The starting design was an antibody Fv directed at the large ribosomal subunit protein uL23 of Neisseria meningitidis serogroup A. All structures and binding outcomes described here were computed, not measured.

Target: MGMNQQRLTQVILAPIVSEKSNVLAEKRNQMTFKVLANATKPEIKAAVELLFGVQVASVTTVTTKGKTKRFGRTLGRRSDVKKAYVSLAAGQELDLEAAAAAADKE

Starting design: VH: QVQLKESGPGLVAPSQSLSITCTVSGFSLTNHSVHWVRQPPGKGLEWLGMMRANGNEYYNSALKSRLSISKDNSKSQVFLKMNSLQTDDTAMYYCASGRRGNGYGMAYWGQGTSVTVSS VL: DIVMTQSPSSLAMSVGQKVTMNCKSSQSLRIEKFDMNLLAWYQQKPGQSPKLLIYFASIRASGVPDRFIGSGSGTDFTLTISSVEAEDLADYFCQQGFSRTRTFGGGTKVEIK

The two are predicted to dock like this:
């Protein structure tokens, strides 16, 4: 792996877990994650493989632009939100115990 | 439609070995974990072990020396073997499976097979 | 191994009453980075196999009525039945998935009067 291991442990902000996303995972073998806005697909692939002990087949990302908000007389902007849809290779399952162990080392 | 069905010997003499087969349908063993759980009459659930989709095996720490789990992906079968049975191994034995990609919860259960250990 | 302790061991309730049962683990079940709690609840009606009710401490499985509410974090978890029905007569078990060696709690028997 040619990427910084400390960076890789930070790329994934959270799995997105709901009954809807779990039904989609079962149907498409595709997991959903909230990721850093500047994360690249190769970084997301490597990070998921490191944190969850799996092999990743593909990564698709979607960025939702932050909305403009008024704060008194000034305009501000909310942060962009980036989601990753990660397809696992055949025979792979998330290893949540590996994710717990990796988080402890930070 | 996901289904799991256990098949076992029913009655086993003390000190003998137990072999139970879990036959699954509606999913592939290459995509799902399978767990073994037992329940003595009138008692709670005891997790025995699991076979992950990738072939990794994990066992109840107290029973590990007596347990072996294996599978045949092409036959859709998972096997539990337990050695040196005693009367307190009398229980209902279940196999159960997690959802694809998430082996944490046991969303699908077999009907169970009763095993009595008696002379 | 992670020890799971449930309380009470049994209770009896009338239809319409609120049922609360607790599950305590000997160590945290929370993945801190993701705020994920690896705790599941199962219902087992008399003569039946267990049925998954709740996973990740608070997410209802498909087909589970809204009256079943999972809550808690870390080491302390609660299953609540907001208005119990006759069909809720069952044993309820918590189970941790934080360790590769899963463990169940001892169960809570719920009877309906």
């Amino acid at each position: 792996m040619g990427m910084n291991q400390q960076r890789l442990t930070q790329v994934i902000l959270a799995p997105i877990v709901s009954e809807k996303s779990n039904v989609l995972a079962e149907k498409r073998n595709q997991m959903t994650f909230k990721v850093l806005a500047n994360a690249t697909k190769p970084e997301i692939k490597a990070a998921v493989e490191l944190l969850f002990g799996v092999q990743v087949a593909s990564v698709t990302t979607v960025t939702t632009k932050g909305k403009t908000k008024r704060f008194g007389r000034t305009l501000g902007r909310r942060s962009d939100v980036k989601k990753a849809y990660v397809s696992l290779a055949a025979g792979q399952e998330l290893d949540l115990e590996a994710a717990a162990a990796a988080a402890d080392k930070e | 439609q996901v289904q799991l069905k256990e098949s076992g010997p029913g009655l086993v003499a003390p000190s003998q070995s137990l072999s139970i087969t879990c036959t699954v349908s509606g999913f592939s063993l290459t995509n799902h974990s399978v767990h073994w759980v037992r329940q003595p009459p009138g008692k709670g659930l005891e997790w025995l072990g699991m076979m992950r989709a990738n072939g990794n095996e994990y066992y109840n720490s107290a029973l590990k020396s007596r347990l072996s789990i294996s599978k045949d992906n092409s036959k859709s079968q998972v096997f539990l073997k337990m050695n040196s049975l005693q009367t307190d191994d009398t229980a209902m034995y279940y196999c159960a499976s997690g959802r694809r990609g998430n082996g944490y919860g046991m969303a699908y259960w077999g009907q169970g097979t009763s095993v009595t250990v008696s002379s | 191994d992670i020890v799971m302790t449930q309380s009470p061991s049994s209770l009896a309730m009338s239809v319409g009453q609120k049922v609360t049962m607790n599950c305590k683990s000997s160590q945290s079940l929370r993945i801190e980075k993701f705020d994920m709690n690896l705790l599941a609840w199962y219902q087992q009606k008399p003569g039946q196999s267990p049925k998954l009710l709740i996973y990740f401490a608070s997410i209802r499985a498909s087909g589970v009525p809204d009256r079943f509410i999972g809550s808690g974090s870390g080491t302390d978890f609660t299953l609540t039945i907001s208005s119990v029905e006759a069909e809720d007569l069952a044993d309820y078990f918590c189970q941790q998935g934080f360790s590769r060696t899963r463990t169940f709690g001892g169960g809570t028997k719920v009877e309906i009067k």

Binder residues carry the prefix H: (heavy chain) or L: (light chain), target residues carry none, and numbering is sequential along each chain.

The heavy chain met mostly polar surface. H:S33, H:R52 and the backbone of H:A53 converged on E93 in a target loop, while H:R99 and H:Y108 engaged the helical glutamates E19 and E26. The light chain supplied most of the nonpolar contact, with L:F34 against I12, L13, A14, P15 and F52, and L:F56 against V17 and L96. This design was the first baseline.

## Design 1

H:A53I, in CDR-H2, was predicted to be neutral. Alanine had touched G91 and E93 and hydrogen-bonded to E93 through its backbone. Isoleucine added contact with Q92, but that bond disappeared, as did one between H:T30 and G91. Extra surface may have offset the lost bonds, and the baseline stood.

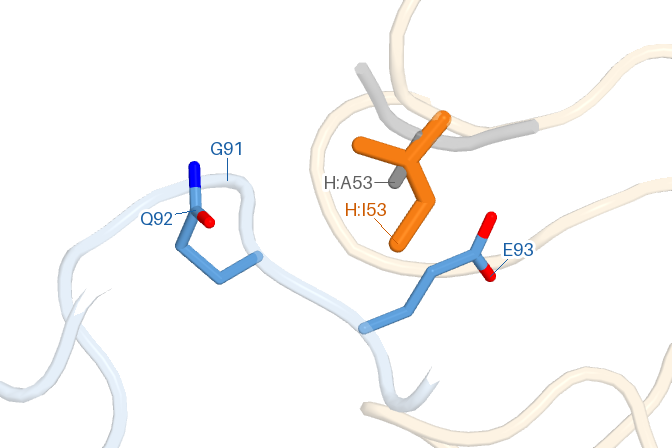
H:A53I beside G91, Q92 and E93, with the old side chain gray, the new one orange and target residues blue. Here and below, any dashes link polar atoms that lie close in one sampled model; a bond that most other predictions lack is treated as absent in the text.

## Design 2

H:H32R + L:F98Y outperformed the baseline in silico. In CDR-H1, histidine had only grazed E26 and E93, whereas the longer, positively charged arginine formed a salt bridge with E26. In CDR-L3, tyrosine preserved the ring's contact with A100, and its hydroxyl hydrogen-bonded to D104. Both replacements gave a carboxylate a partner, so either could have contributed. Both were carried forward in the new baseline.

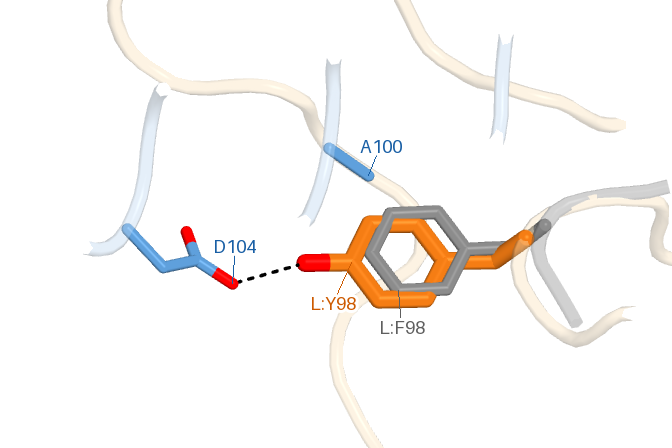
L:F98Y with A100 and D104.

## Design 3

With H:S33D, predicted affinity decreased. This CDR-H1 serine had hydrogen-bonded to E93 through both backbone and side chain. Aspartate lost those bonds and put a negative charge next to the glutamate, probably adding repulsion. It was discarded.

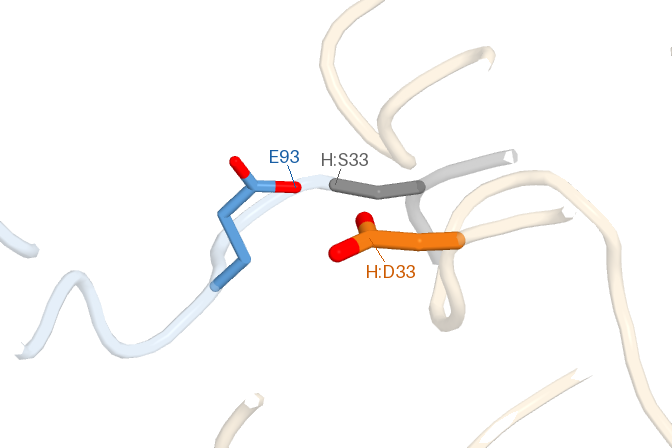
H:S33D with E93.

## Design 4

H:R99Y, in CDR-H3, left predicted affinity about the same. Salt bridges to E19 and E26 gave way to ring contacts with N22 and E26, and L:Y55 and L:S62 lost hydrogen bonds to E19. New contacts from H:R100 to A25 and L:Y55 to V17 may have compensated. Arginine was retained.

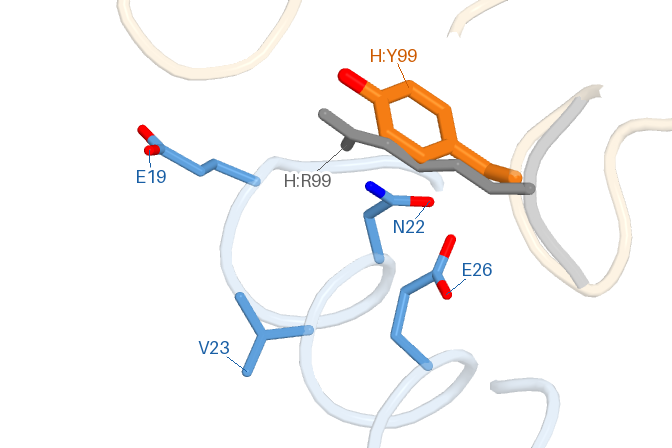
H:R99Y among E19, N22, V23 and E26.

## Design 5

H:R52F + H:A53Q was predicted to be strongly deleterious. In the baseline, H:R52 formed salt bridges with E93 and E97; phenylalanine merely lay against E93. Glutamine bonded to the backbone of Q92, but the backbone bonds from H:A53 and H:S33 to E93 were lost. Removing a positive charge from this acidic patch was a plausible cause, although neither replacement was tested alone. The pair was dropped.

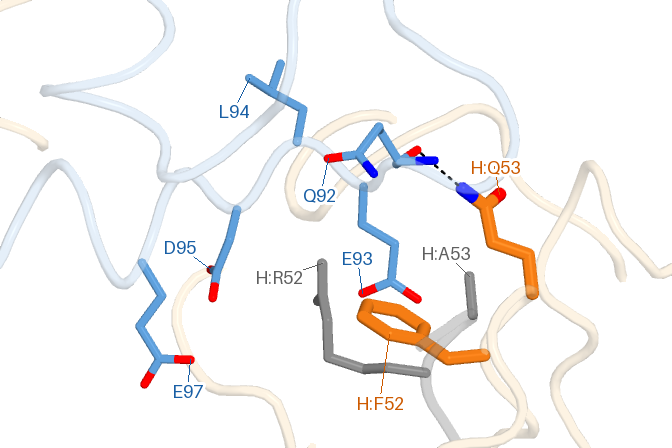
H:R52F + H:A53Q with Q92, E93, L94, D95 and E97.

## Design 6

L:R60S made no clear difference in silico. Both arginine and serine at this CDR-L2 position had only marginal contact with E19, so the charge apparently contributed little. The baseline was kept.

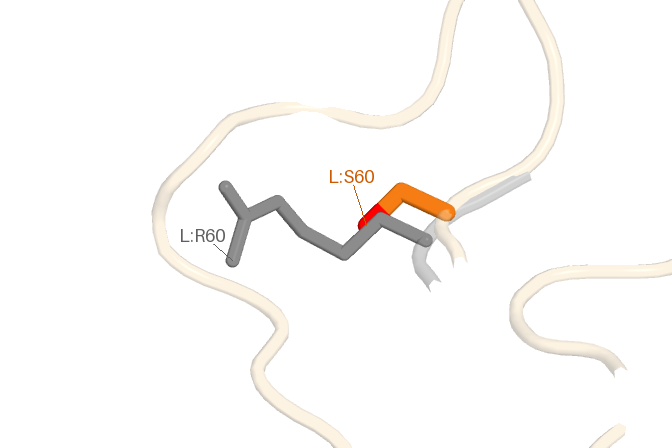
L:R60S, with no target residue close enough to be drawn.

## Design 7

L:F56V, also in CDR-L2, was predicted to be neutral. The ring had covered V17 and L96, whereas the smaller valine scarcely reached V17. H:R100 also lost its bond to the backbone of Q92. The contacts did not explain why these losses were tolerated, and phenylalanine stayed.

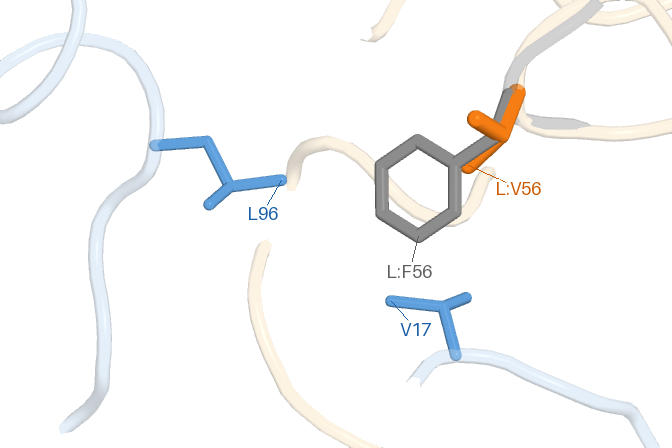
L:F56V with V17 and L96.

## Design 8

Predicted affinity decreased sharply with H:G101R + H:Y108R, both in CDR-H3. Glycine had made little contact; arginine in its place hydrogen-bonded to N22 and touched M31. At H:108, arginine found no steady partner, forfeiting the tyrosine's hydrogen bond and contact with E26. H:R52 gained a salt bridge with D95, while H:R100 lost its bond to Q92. Crowding more positive charge into an arginine-rich loop may have been costly, but the two effects could not be separated. Neither replacement was kept.

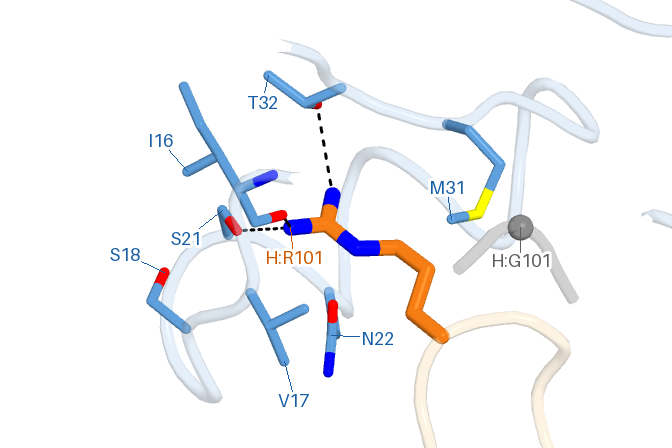
H:G101R near S21, N22 and M31, with the old binder laid onto the new pose.

## Design 9

L:A61Y, in CDR-L2, performed on a par with the baseline in silico. Like alanine, tyrosine only brushed E19. Elsewhere, backbone bonds to G91 and L94 appeared while contacts with E26, N29 and E97 faded, with no evident net benefit. It was not adopted.

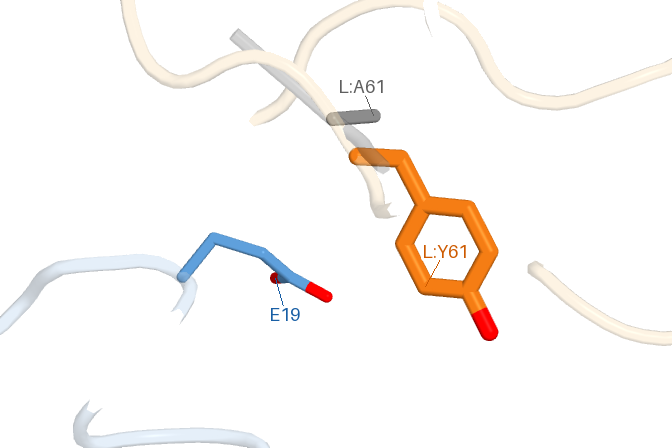
L:A61Y with E19.

## Design 10

L:A61R was predicted to be neutral as well. Arginine formed no salt bridge with the nearby E19, and H:R100 lost its bond to Q92. Small, aromatic and charged side chains had now fared alike here, suggesting a position peripheral to the interface. Alanine remained.

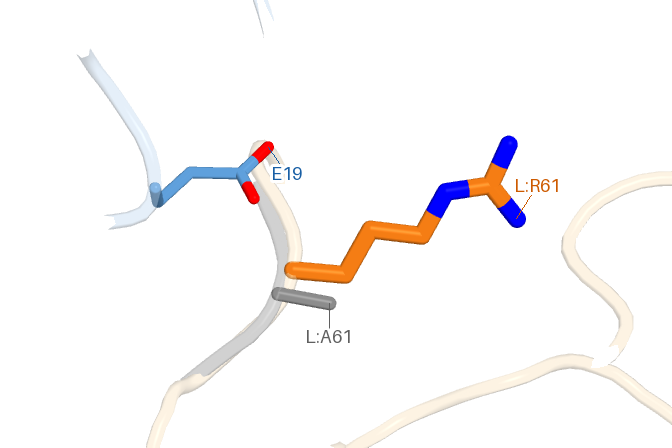
L:A61R with E19.

## Design 11

H:S33H underperformed in silico. Histidine retained a side-chain hydrogen bond to E93, but the backbone bonds from this position and H:A53 were lost, and a new H:R52 salt bridge with D95 did not make up the difference. Together with the aspartate result, this suggested that a small, uncharged serine let E93 settle closest to the binder's backbone. Serine was kept.

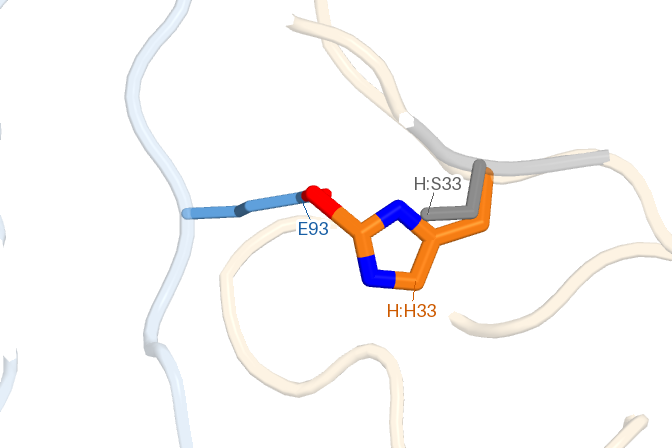
H:S33H with E93.

## Design 12

H:R99S + H:R100Q produced little change in predicted affinity. Serine exchanged the salt bridges to E19 and E26 for a hydrogen bond to N22, and light-chain bonds to E19 and N22 were lost. Glutamine preserved the arginine's bonds to N29 and the Q92 backbone while touching M31 and E93. H:R32 and H:R52 gained polar contacts. Neutral polar groups thus seemed adequate at these CDR-H3 positions, but the baseline was unchanged.

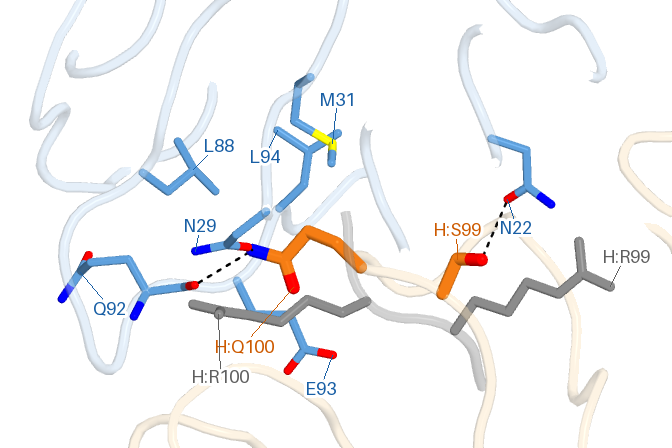
H:R99S + H:R100Q with N22, N29, M31, Q92 and E93.

## Design 13

H:Y108T was predicted to be deleterious. Threonine also carries a hydroxyl, but it is much shorter and made no steady target contact where tyrosine had bonded to E26. H:S33 also lost a bond to E93, despite gains at D95, G91 and M31. Since arginine had not engaged E26 either, the ring may have helped position the hydroxyl or support the loop. Tyrosine stayed.

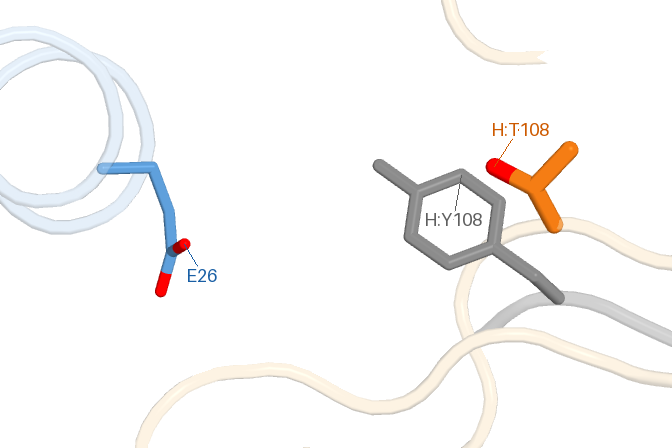
H:Y108T with E26.

## Design 14

With H:G101I, predicted affinity increased. Glycine had barely reached M31 and L94; isoleucine nestled against S21, N22 and A25 and hydrogen-bonded to N22 through its backbone. Neighboring H:R100 gained a bond to the backbone of A25. A branched, uncharged side chain probably filled space along the helix and steadied the loop, without the charge arginine had brought. H:Y108 lost contact with E26, so that interaction was dispensable in this arrangement. This design became the baseline.

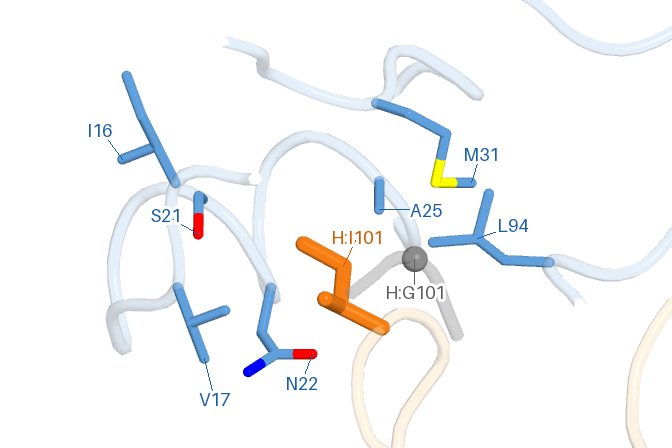
H:G101I near S21, N22, A25 and M31, with the old binder laid onto the new pose.

## Design 15

L:I59D + L:S99R was predicted to be neutral. In CDR-L2, aspartate gave up the isoleucine's contact with V17, which L:Y55 also lost, and H:R52 lost its bond to the L94 backbone. In CDR-L3, arginine engaged E97 no more than serine had. The contacts did not show why these losses cost so little, and the pair was not carried forward.

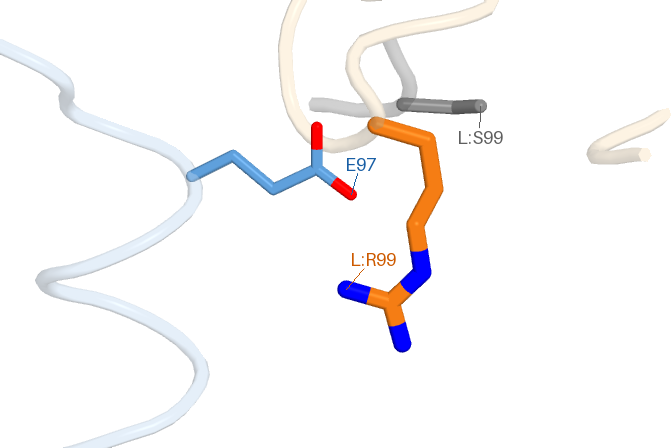
L:S99R with E97.

## What the target favors

Design 14, carrying H:H32R + H:G101I + L:F98Y, was the best overall. It outperformed the starting design in silico, and its interface was modelled with confidence.

Final design: VH: QVQLKESGPGLVAPSQSLSITCTVSGFSLTNRSVHWVRQPPGKGLEWLGMMRANGNEYYNSALKSRLSISKDNSKSQVFLKMNSLQTDDTAMYYCASGRRINGYGMAYWGQGTSVTVSS VL: DIVMTQSPSSLAMSVGQKVTMNCKSSQSLRIEKFDMNLLAWYQQKPGQSPKLLIYFASIRASGVPDRFIGSGSGTDFTLTISSVEAEDLADYFCQQGYSRTRTFGGGTKVEIK

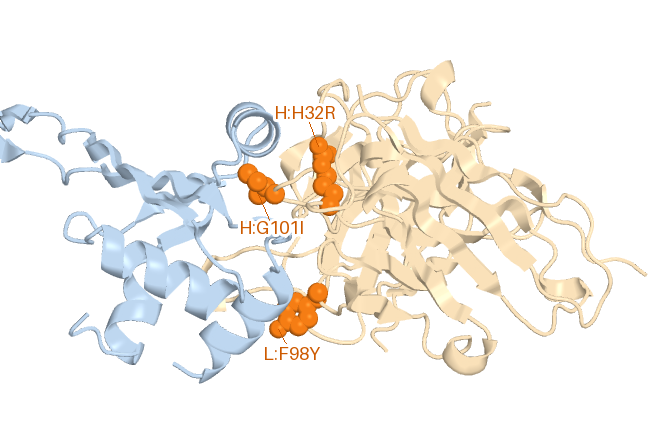
The whole final complex, with the target pale blue, the binder pale orange and side chains that differ from the start as orange spheres.

The predictions favored close polar pairing around E93, with a small hydroxyl at H:33 and a positive side chain at H:52. Along the helix from S21 to E26, they favored a branched hydrophobic residue at H:101. Arginine at H:32, facing E26, and tyrosine at L:98 were supported only as a pair, and the latter's bond to D104 did not persist in the final model.

The light chain covered the nonpolar surface through L:F34, L:M36, L:L38 and L:I31, and met D95 and E97 with L:R100 and L:R102, although none of these was varied. H:99, H:100, L:56 and L:59 to L:61 tolerated the replacements tried. The predictions argued against negative charge or bulk at H:33, against replacing H:Y108, and against the paired changes that removed the charge at H:52 or crowded more arginines into CDR-H3.